Client: The target is a bacterial tRNA-specific adenosine deaminase, and the starting design is a 90-residue minibinder. How does it sit?

Target: MRMQLAISLSRLNIKYGTGGPFGAAVFDMDSHALISTGVNLVVANNCSMAHAEMVAISRAQQQLGSFDLGASGLPRLELISSCEPCAMCFGALAWSGIRHLVCGAFAEDARAIGFDEGPRHPAWIEEMLRRNITVKTGICRDEARDVLSEYHRSNGVIYNARQG

Starting design: NMEEDYREILLEFLKKENFENAEEFLDELFSDFKEVMKRRKKRIGSPSKFTLEKLDLLQKLIKIVVNYVAKGGSDPEELLELVRKAIESQ

The predicted pose of the binder on its target:
């Protein structure tokens, strides 16, 4: 259900040319309220940081009036992302206050169509757990990977981290 | 088109939640949405900026509808009033 929203957003993003094949949403884990959505807007907004996760987290923080989504008095929040995070988004999650991360496609699925995850810590899930962020991967993976395949077939633009 | 795809996302959600009169609600919502977007199109001028504003508003509509139902809301007229405020406030 929640992952299906993120995947739908990712598919519509490539269908209408608004960005790359990635979608995300932030949910209240207790009430199930949808706090924010995000899609890749790197090209559309001329912002290399505008990955789906970053857009969703930023919107949630602005909506709740806190740079820390884990602050006292806020509900426990989870990030649902159609694909595992790159190095930038992995790093951002440590500051975000998100308590749970759910991922669809694997990083290697994005890599298979030319996306680079950057210099992500090799034990990134363990590092997230050290910061009290639990991670679940592979949720609706085939459906999420289909969106990546669609993007590849349509000769979508690949926005990678610098290699040098 | 974009409106139709987002309508389908909302319809699928509302049907799964057994929201009564979901199709009638969405018909009225998207009729209002189309009219608002006509007015904004005149003001914005740039096709790419118009598309991004439409995308942003459609995602806000998803949020409002999902949250209303998550809080136990079941009244289509009450929900329509909430989404109309969001559509017309910008």
């Amino acid at each position: 259900m929640r992952m299906q929203l993120a995947i739908s957003l990712s598919r519509l993003n490539i269908k209408y040319g608004t960005g790359g094949p990635f979608g995300a949403a932030v949910f209240d884990m207790d009430s199930h309220a949808l706090i924010s959505t995000g899609v890749n807007l790197v090209v559309a907004n001329n912002c290399s940081m505008a990955h789906a996760e970053m857009v969703a987290i930023s919107r949630a923080q602005q909506q709740l009036g806190s740079f820390d989504l884990g602050a006292s008095g806020l509900p426990r929040l989870e990030l649902i992302s159609s694909c595992e995070p790159c190095a930038m988004c992995f790093g951002a999650l440590a500051w975000s206050g998100i308590r749970h991360l759910v991922c669809g496609a694997f990083a290697e699925d994005a890599r298979a169509i030319g996306f680079d995850e950057g210099p992500r810590h090799p034990a990134w899930i363990e590092e997230m757990l050290r910061r009290n962020i639990t991670v679940k991967t592979g949720i609706c993976r085939d459906e999420a990977r289909d969106v990546l395949s669609e993007y590849h077939r349509s000769n979508g633009v690949i926005y990678n981290a610098r290699q040098g | 088109n974009m409106e139709e795809d987002y309508r389908e996302i909302l319809l699928e959600f509302l049907k799964k939640e057994n929201f009564e009169n979901a199709e009638e609600f969405l018909d009225e919502l998207f009729s209002d949405f189309k009219e608002v977007m006509k007015r904004r199109k005149k003001r914005i001028g740039s096709p790419s900026k118009f598309t991004l504003e439409k995308l942003d508003l459609l995602q806000k509509l998803i949020k409002i509808v999902v949250n209303y139902v998550a809080k136990g809301g079941s009244d289509p007229e009450e929900l329509l009033e909430l989404v109309r405020k969001a559509i017309e406030s910008q």

Consultant: Every structure and change in binding here is computed, not measured. The binder's first helix lies against the target helix carrying Leu9, Leu12, Lys15 and Tyr16. Its third helix runs from the target's Thr18 and Ala44, past Arg59 and Thr37, to the loop at Ala33 and Leu34.

Client: Does Asp5Ser, in the binder's first helix, favour binding or disfavour it?

Consultant: It is predicted to disfavour it strongly. Serine keeps aspartate's contact with the target's Leu12 and its hydrogen bond to Tyr16, but has no charge to pair with Lys15. The lost salt bridge probably contributes.

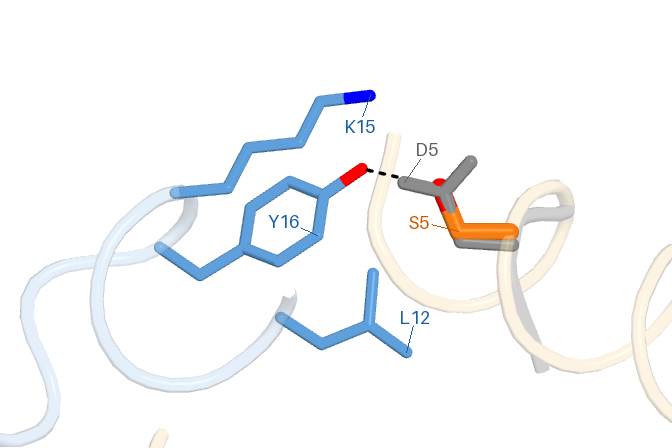
Asp5Ser beside target Leu12, Lys15 and Tyr16, with the old side chain gray, the new one orange and target residues blue. These views use one predicted model apiece and draw its polar contacts as dashes; a bond that most other predictions lack is treated as absent in the text.

Client: If you tried Ile62Val/Val66Leu in the third helix, what would you anticipate?

Consultant: A decline in predicted binding. Ile62 rests on the target's Leu5, whereas the shorter valine only grazes Thr37. Leu66 still meets target Leu34, but binder Lys63 loses its packing there and Asn67 its backbone hydrogen bond. Either mutation could be responsible.

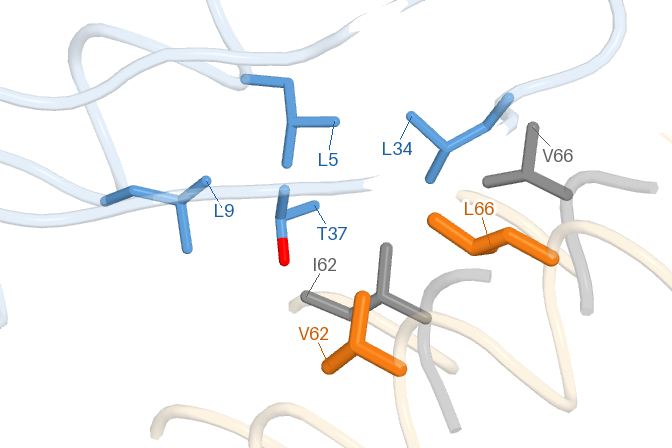
Ile62Val/Val66Leu with target Leu5, Leu9, Leu34 and Thr37.

Client: Tell me whether Leu55Phe leaves binding better or worse than the current lead.

Consultant: Neither; predicted binding looks about equal. In the third helix, Leu55 touches target Thr18, and the larger ring also reaches Leu12, Asn13 and Val39. Binder Gln59 loses its hydrogen bond to target Arg59, which may offset the added packing. The starting design remains the current lead.

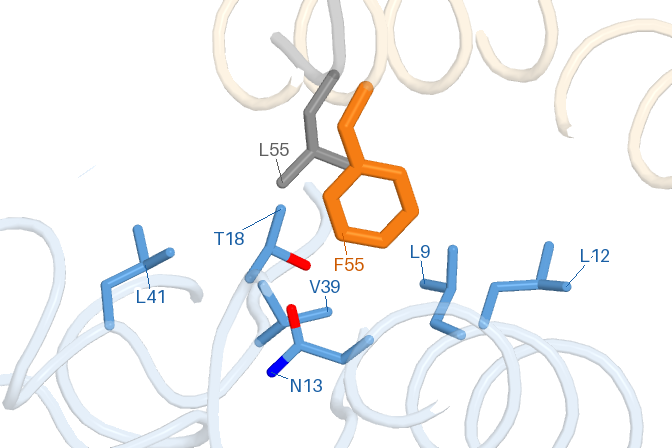
Leu55Phe among target Leu9, Leu12, Asn13, Thr18, Val39 and Leu41.

Client: Does Met2His, at the start of the first helix, favour binding?

Consultant: It disfavours it sharply in the prediction. Like methionine, histidine lies against the target's Tyr16 and hydrogen-bonds to it through the backbone. However, binder Asn1 loses its own bond to Tyr16, and Val66 leaves target Leu34. A flexible, greasy side chain may seat this end better than a polar ring.

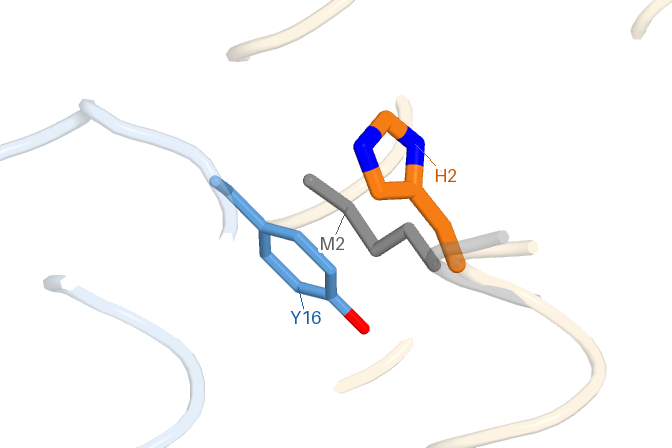
Met2His next to target Tyr16.

Client: What would you anticipate from Asn1Gly/Asp5Glu?

Consultant: A large predicted decline, which the contacts don't explain. Gly1 keeps the backbone bond to target Tyr16, and Glu5 keeps aspartate's contacts, including the Lys15 salt bridge. Glycine's flexibility or glutamate's extra length might cost something, but this step cannot separate them.

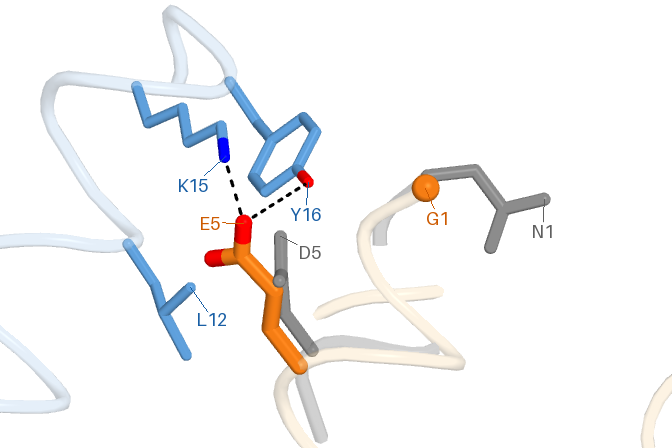
Asn1Gly/Asp5Glu with target Leu12, Lys15 and Tyr16.

Client: Does Lys63Ile, in the third helix, leave binding better or worse?

Consultant: Better, by prediction. Lysine lies on the target's Leu34 and hydrogen-bonds to the target's Gln63. Isoleucine gives up that bond and sits against both Leu34 and Ser36. A compact, branched hydrocarbon seems to suit this patch better than a long, charged chain. This design becomes the current lead.

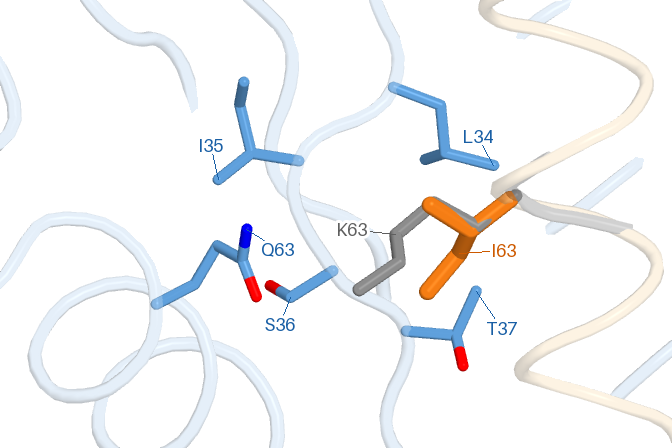
Lys63Ile with target Leu34, Ile35, Ser36, Thr37 and Gln63.

Client: With Ile63 in place, does Leu55Phe/Lys60Gln favour binding or disfavour it?

Consultant: The prediction is that it disfavours it. Phe55 again spreads from target Thr18 to Leu12, Asn13 and Val39, and binder Gln59 again loses its bond to target Arg59. Binder position 60 has no lasting target contact as either residue. Removing its charge might matter indirectly, but the contacts don't show why this step falls behind.

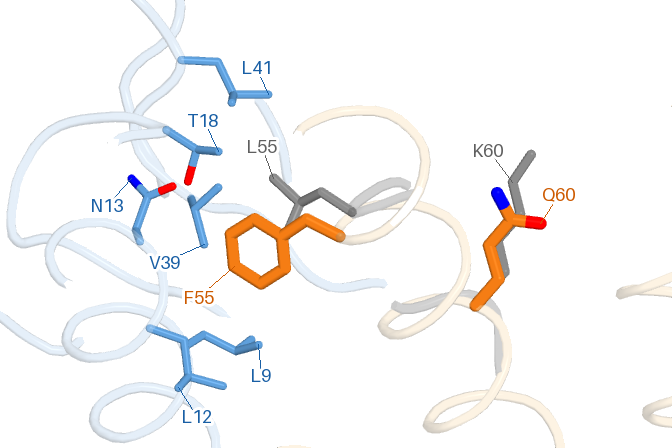
Leu55Phe/Lys60Gln, with target Leu9, Leu12, Asn13, Thr18, Val39 and Leu41.

Client: If you tried Tyr6Phe/Leu55Phe instead, what would you anticipate?

Consultant: An improvement in predicted binding. In the first helix, Tyr6 touches target Leu9 and Leu12, while Phe6, lacking the hydroxyl, keeps only Leu12. Phe55 now covers Leu9 as well as Leu12, Asn13, Thr18 and Val39, although binder Gln59 still loses its bond to target Arg59. The two rings may share this largely hydrophobic surface well, but neither earns the credit alone. Both join Ile63 in the current lead.

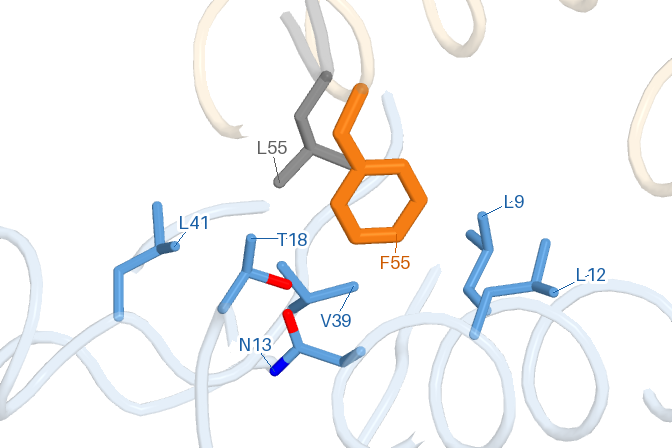
Leu55Phe against target Leu9, Leu12, Asn13, Thr18, Val39 and Leu41.

Client: Tell me whether Phe6Leu/Leu52Glu leaves binding better or worse.

Consultant: Far worse, as modelled. Leu6 no longer holds contact with the target's Leu12. In the third helix, Glu52 still meets target Thr18 and Ala44, but puts a charge with no salt-bridge partner where leucine offered a hydrophobic surface. Both changes are plausible costs.

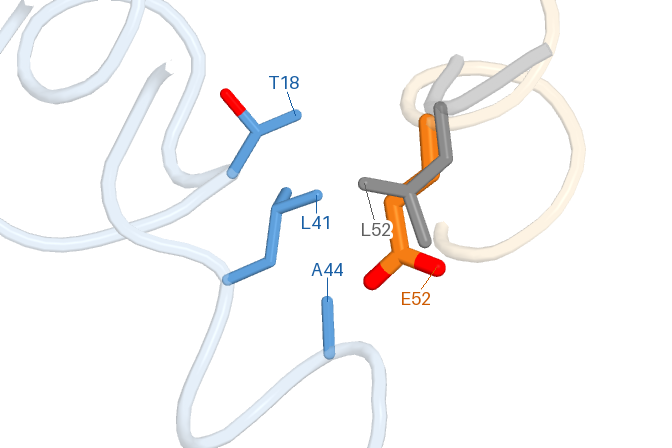
Leu52Glu near target Thr18, Leu41 and Ala44.

Client: Does Met2Tyr/Ile62Gly favour binding or disfavour it?

Consultant: It disfavours it heavily, according to the prediction. Tyr2 keeps methionine's contacts with target Tyr16 and adds Leu12, but the binder's Phe6 loses Leu12, and Phe55 loses both Leu9 and Leu12. Gly62 has no side chain to reach target Leu5, and glycine tends to destabilize helices. Crowding at one site, a gap at the other, or both could be at work.

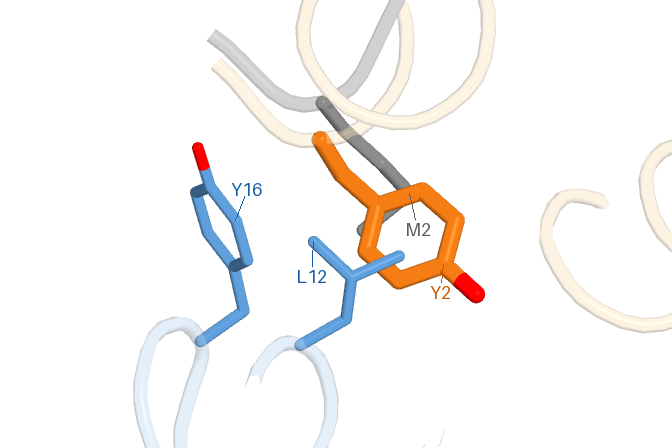
Met2Tyr with target Leu12 and Tyr16.

Client: What outcome would you anticipate for Ile63Tyr?

Consultant: A decline is predicted. Tyrosine keeps target Leu34, trades Ser36 for Ile35, and hydrogen-bonds to the target's Gln63, while binder Asn67 slips off Ala33. Both lysine and tyrosine make that hydrogen bond and both trail isoleucine, which suggests that close fit matters more here.

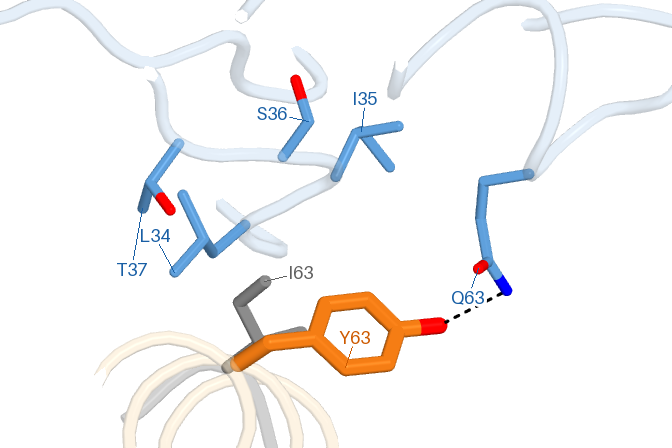
Ile63Tyr with target Leu34, Ile35, Ser36, Thr37 and Gln63.

Client: Is binding better or worse with Asp56Glu, in the third helix?

Consultant: Neither; the two are predicted to bind about equally. Either acid forms the salt bridge with the target's Arg59, whose long side chain can presumably adjust. Binder Leu52 loses touch with target Ala44 at no evident net cost. The current lead keeps Asp56.

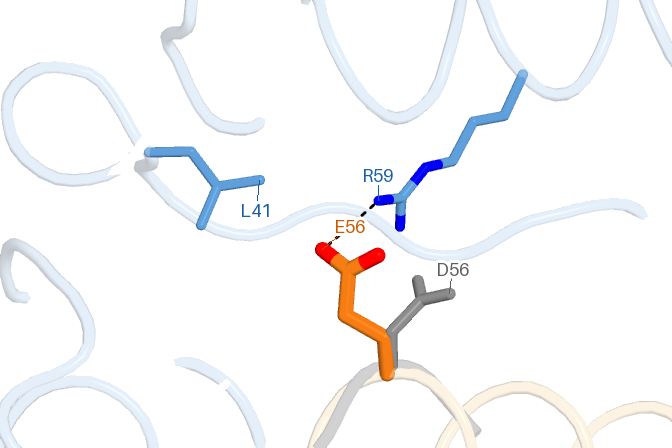
Asp56Glu near target Leu41 and Arg59.

Client: Does Asp5Met favour binding or disfavour it?

Consultant: It strongly disfavours predicted binding. Methionine touches target Leu12, Asn13 and Tyr16, but forms neither the Lys15 salt bridge nor the Tyr16 hydrogen bond. The binder shifts: its Asn1 and Met2 let go of Tyr16, and its Glu8 pairs with Lys15 instead. A replacement salt bridge is apparently not enough, so aspartate may matter for how precisely it positions this helix.

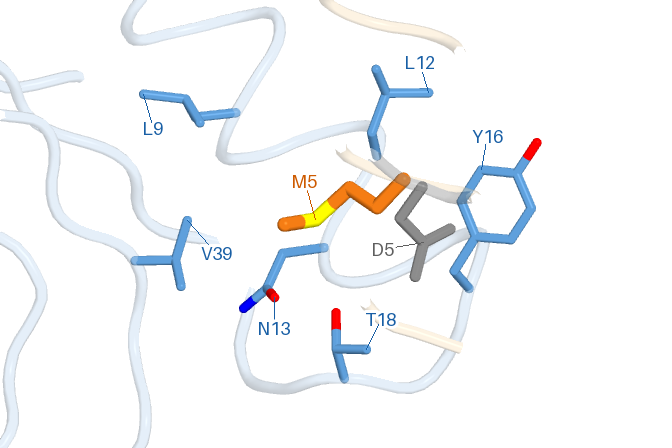
Asp5Met, with the old binder laid onto the new pose, near target Leu9, Leu12, Asn13, Tyr16, Thr18 and Val39.

Client: If you tried Leu52Asp/Ile63Leu, what would you anticipate?

Consultant: A decline in computed binding. The short, charged Asp52 hardly reaches target Thr18 and Ala44, where leucine sits snugly. Leu63 keeps target Leu34 and Ser36 and adds Ile35, but binder Phe55 loses Leu9 and Asn67 loses Ala33. Both steps with an acid at binder position 52 do poorly, though each includes another mutation.

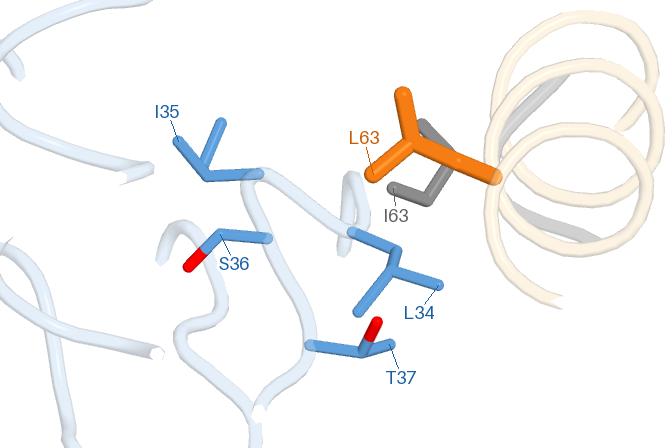
Ile63Leu with target Leu34, Ile35, Ser36 and Thr37.

Client: Tell me whether Gln59Leu/Asn67Trp, both in the third helix, leaves binding better or worse.

Consultant: Worse, the prediction says. Leu59 still touches target Leu9 but cannot make glutamine's hydrogen bond to Thr37. Asn67 nestles against target Ala33 and Leu34 and bonds to the Leu34 backbone, whereas the bulky tryptophan only brushes them. Losing these polar anchors together probably outweighs any hydrophobic gain.

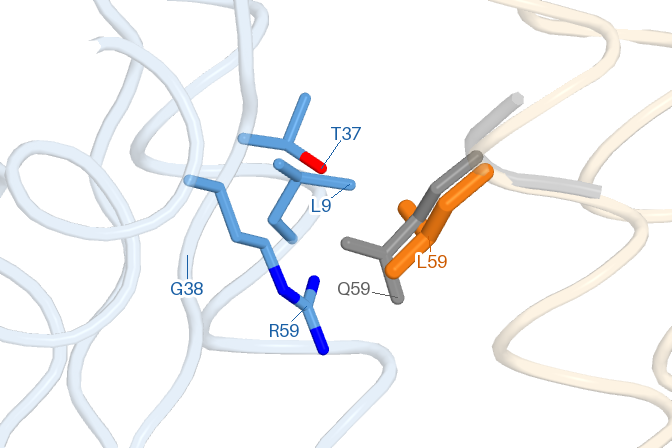
Gln59Leu with target Leu9, Thr37, Gly38 and Arg59.

Client: Does Val66Ala favour binding or disfavour it?

Consultant: Neither, it seems, from the prediction. Alanine still reaches the target's Leu34. Elsewhere, binder Phe55 loses Leu9 and Asn67 loses Ala33, while Ile63 gains Thr37 and Lys16 gains Met1. These small rearrangements may cancel out. The current lead keeps Val66.

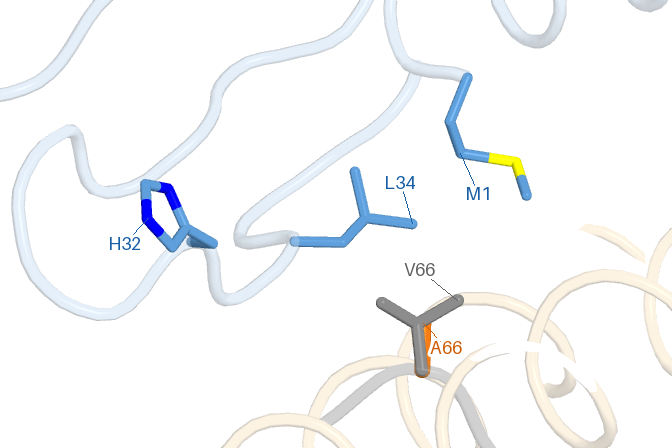
Val66Ala near target Met1, His32 and Leu34.

Client: Which design comes out best overall?

Consultant: The one carrying Tyr6Phe/Leu55Phe/Lys63Ile. It is predicted to bind far better than the start, with a confidently modelled interface.

Final design: NMEEDFREILLEFLKKENFENAEEFLDELFSDFKEVMKRRKKRIGSPSKFTLEKFDLLQKLIIIVVNYVAKGGSDPEELLELVRKAIESQ

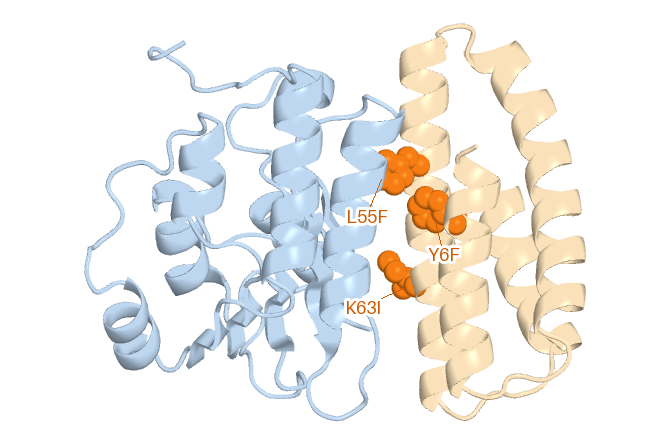
The whole final complex, with the target pale blue, the binder pale orange and side chains that differ from the start as orange spheres.

Client: So what does this target want from a binder?

Consultant: The predictions favour hydrophobic packing held in place by a few polar anchors. At the binder's N-terminal end, they favour Met2 against target Tyr16, and Asp5 engaging both Lys15 and Tyr16. Phe6 and Phe55 work as a pair over the surface around target Leu9 and Leu12; Phe55 without Phe6 brings no predicted gain.

Along the third helix, they favour compact, branched Ile63 on target Leu34 and Ser36, and an acid at 56, aspartate or glutamate, facing target Arg59. Position 66 accepts valine or alanine. On weaker evidence from paired mutations, they also favour hydrophobic Leu52 by target Thr18 and Ala44, Ile62 reaching Leu5, and the hydrogen bonds of Gln59 to Thr37 and Asn67 to the Leu34 backbone.

They argue against replacing Asp5, or putting histidine at 2 or lysine or tyrosine at 63. More tentatively, they discourage an acid at 52 and a smaller residue at 62. Extra contacts alone are no assurance of better predicted binding, especially when neighbouring residues lose theirs.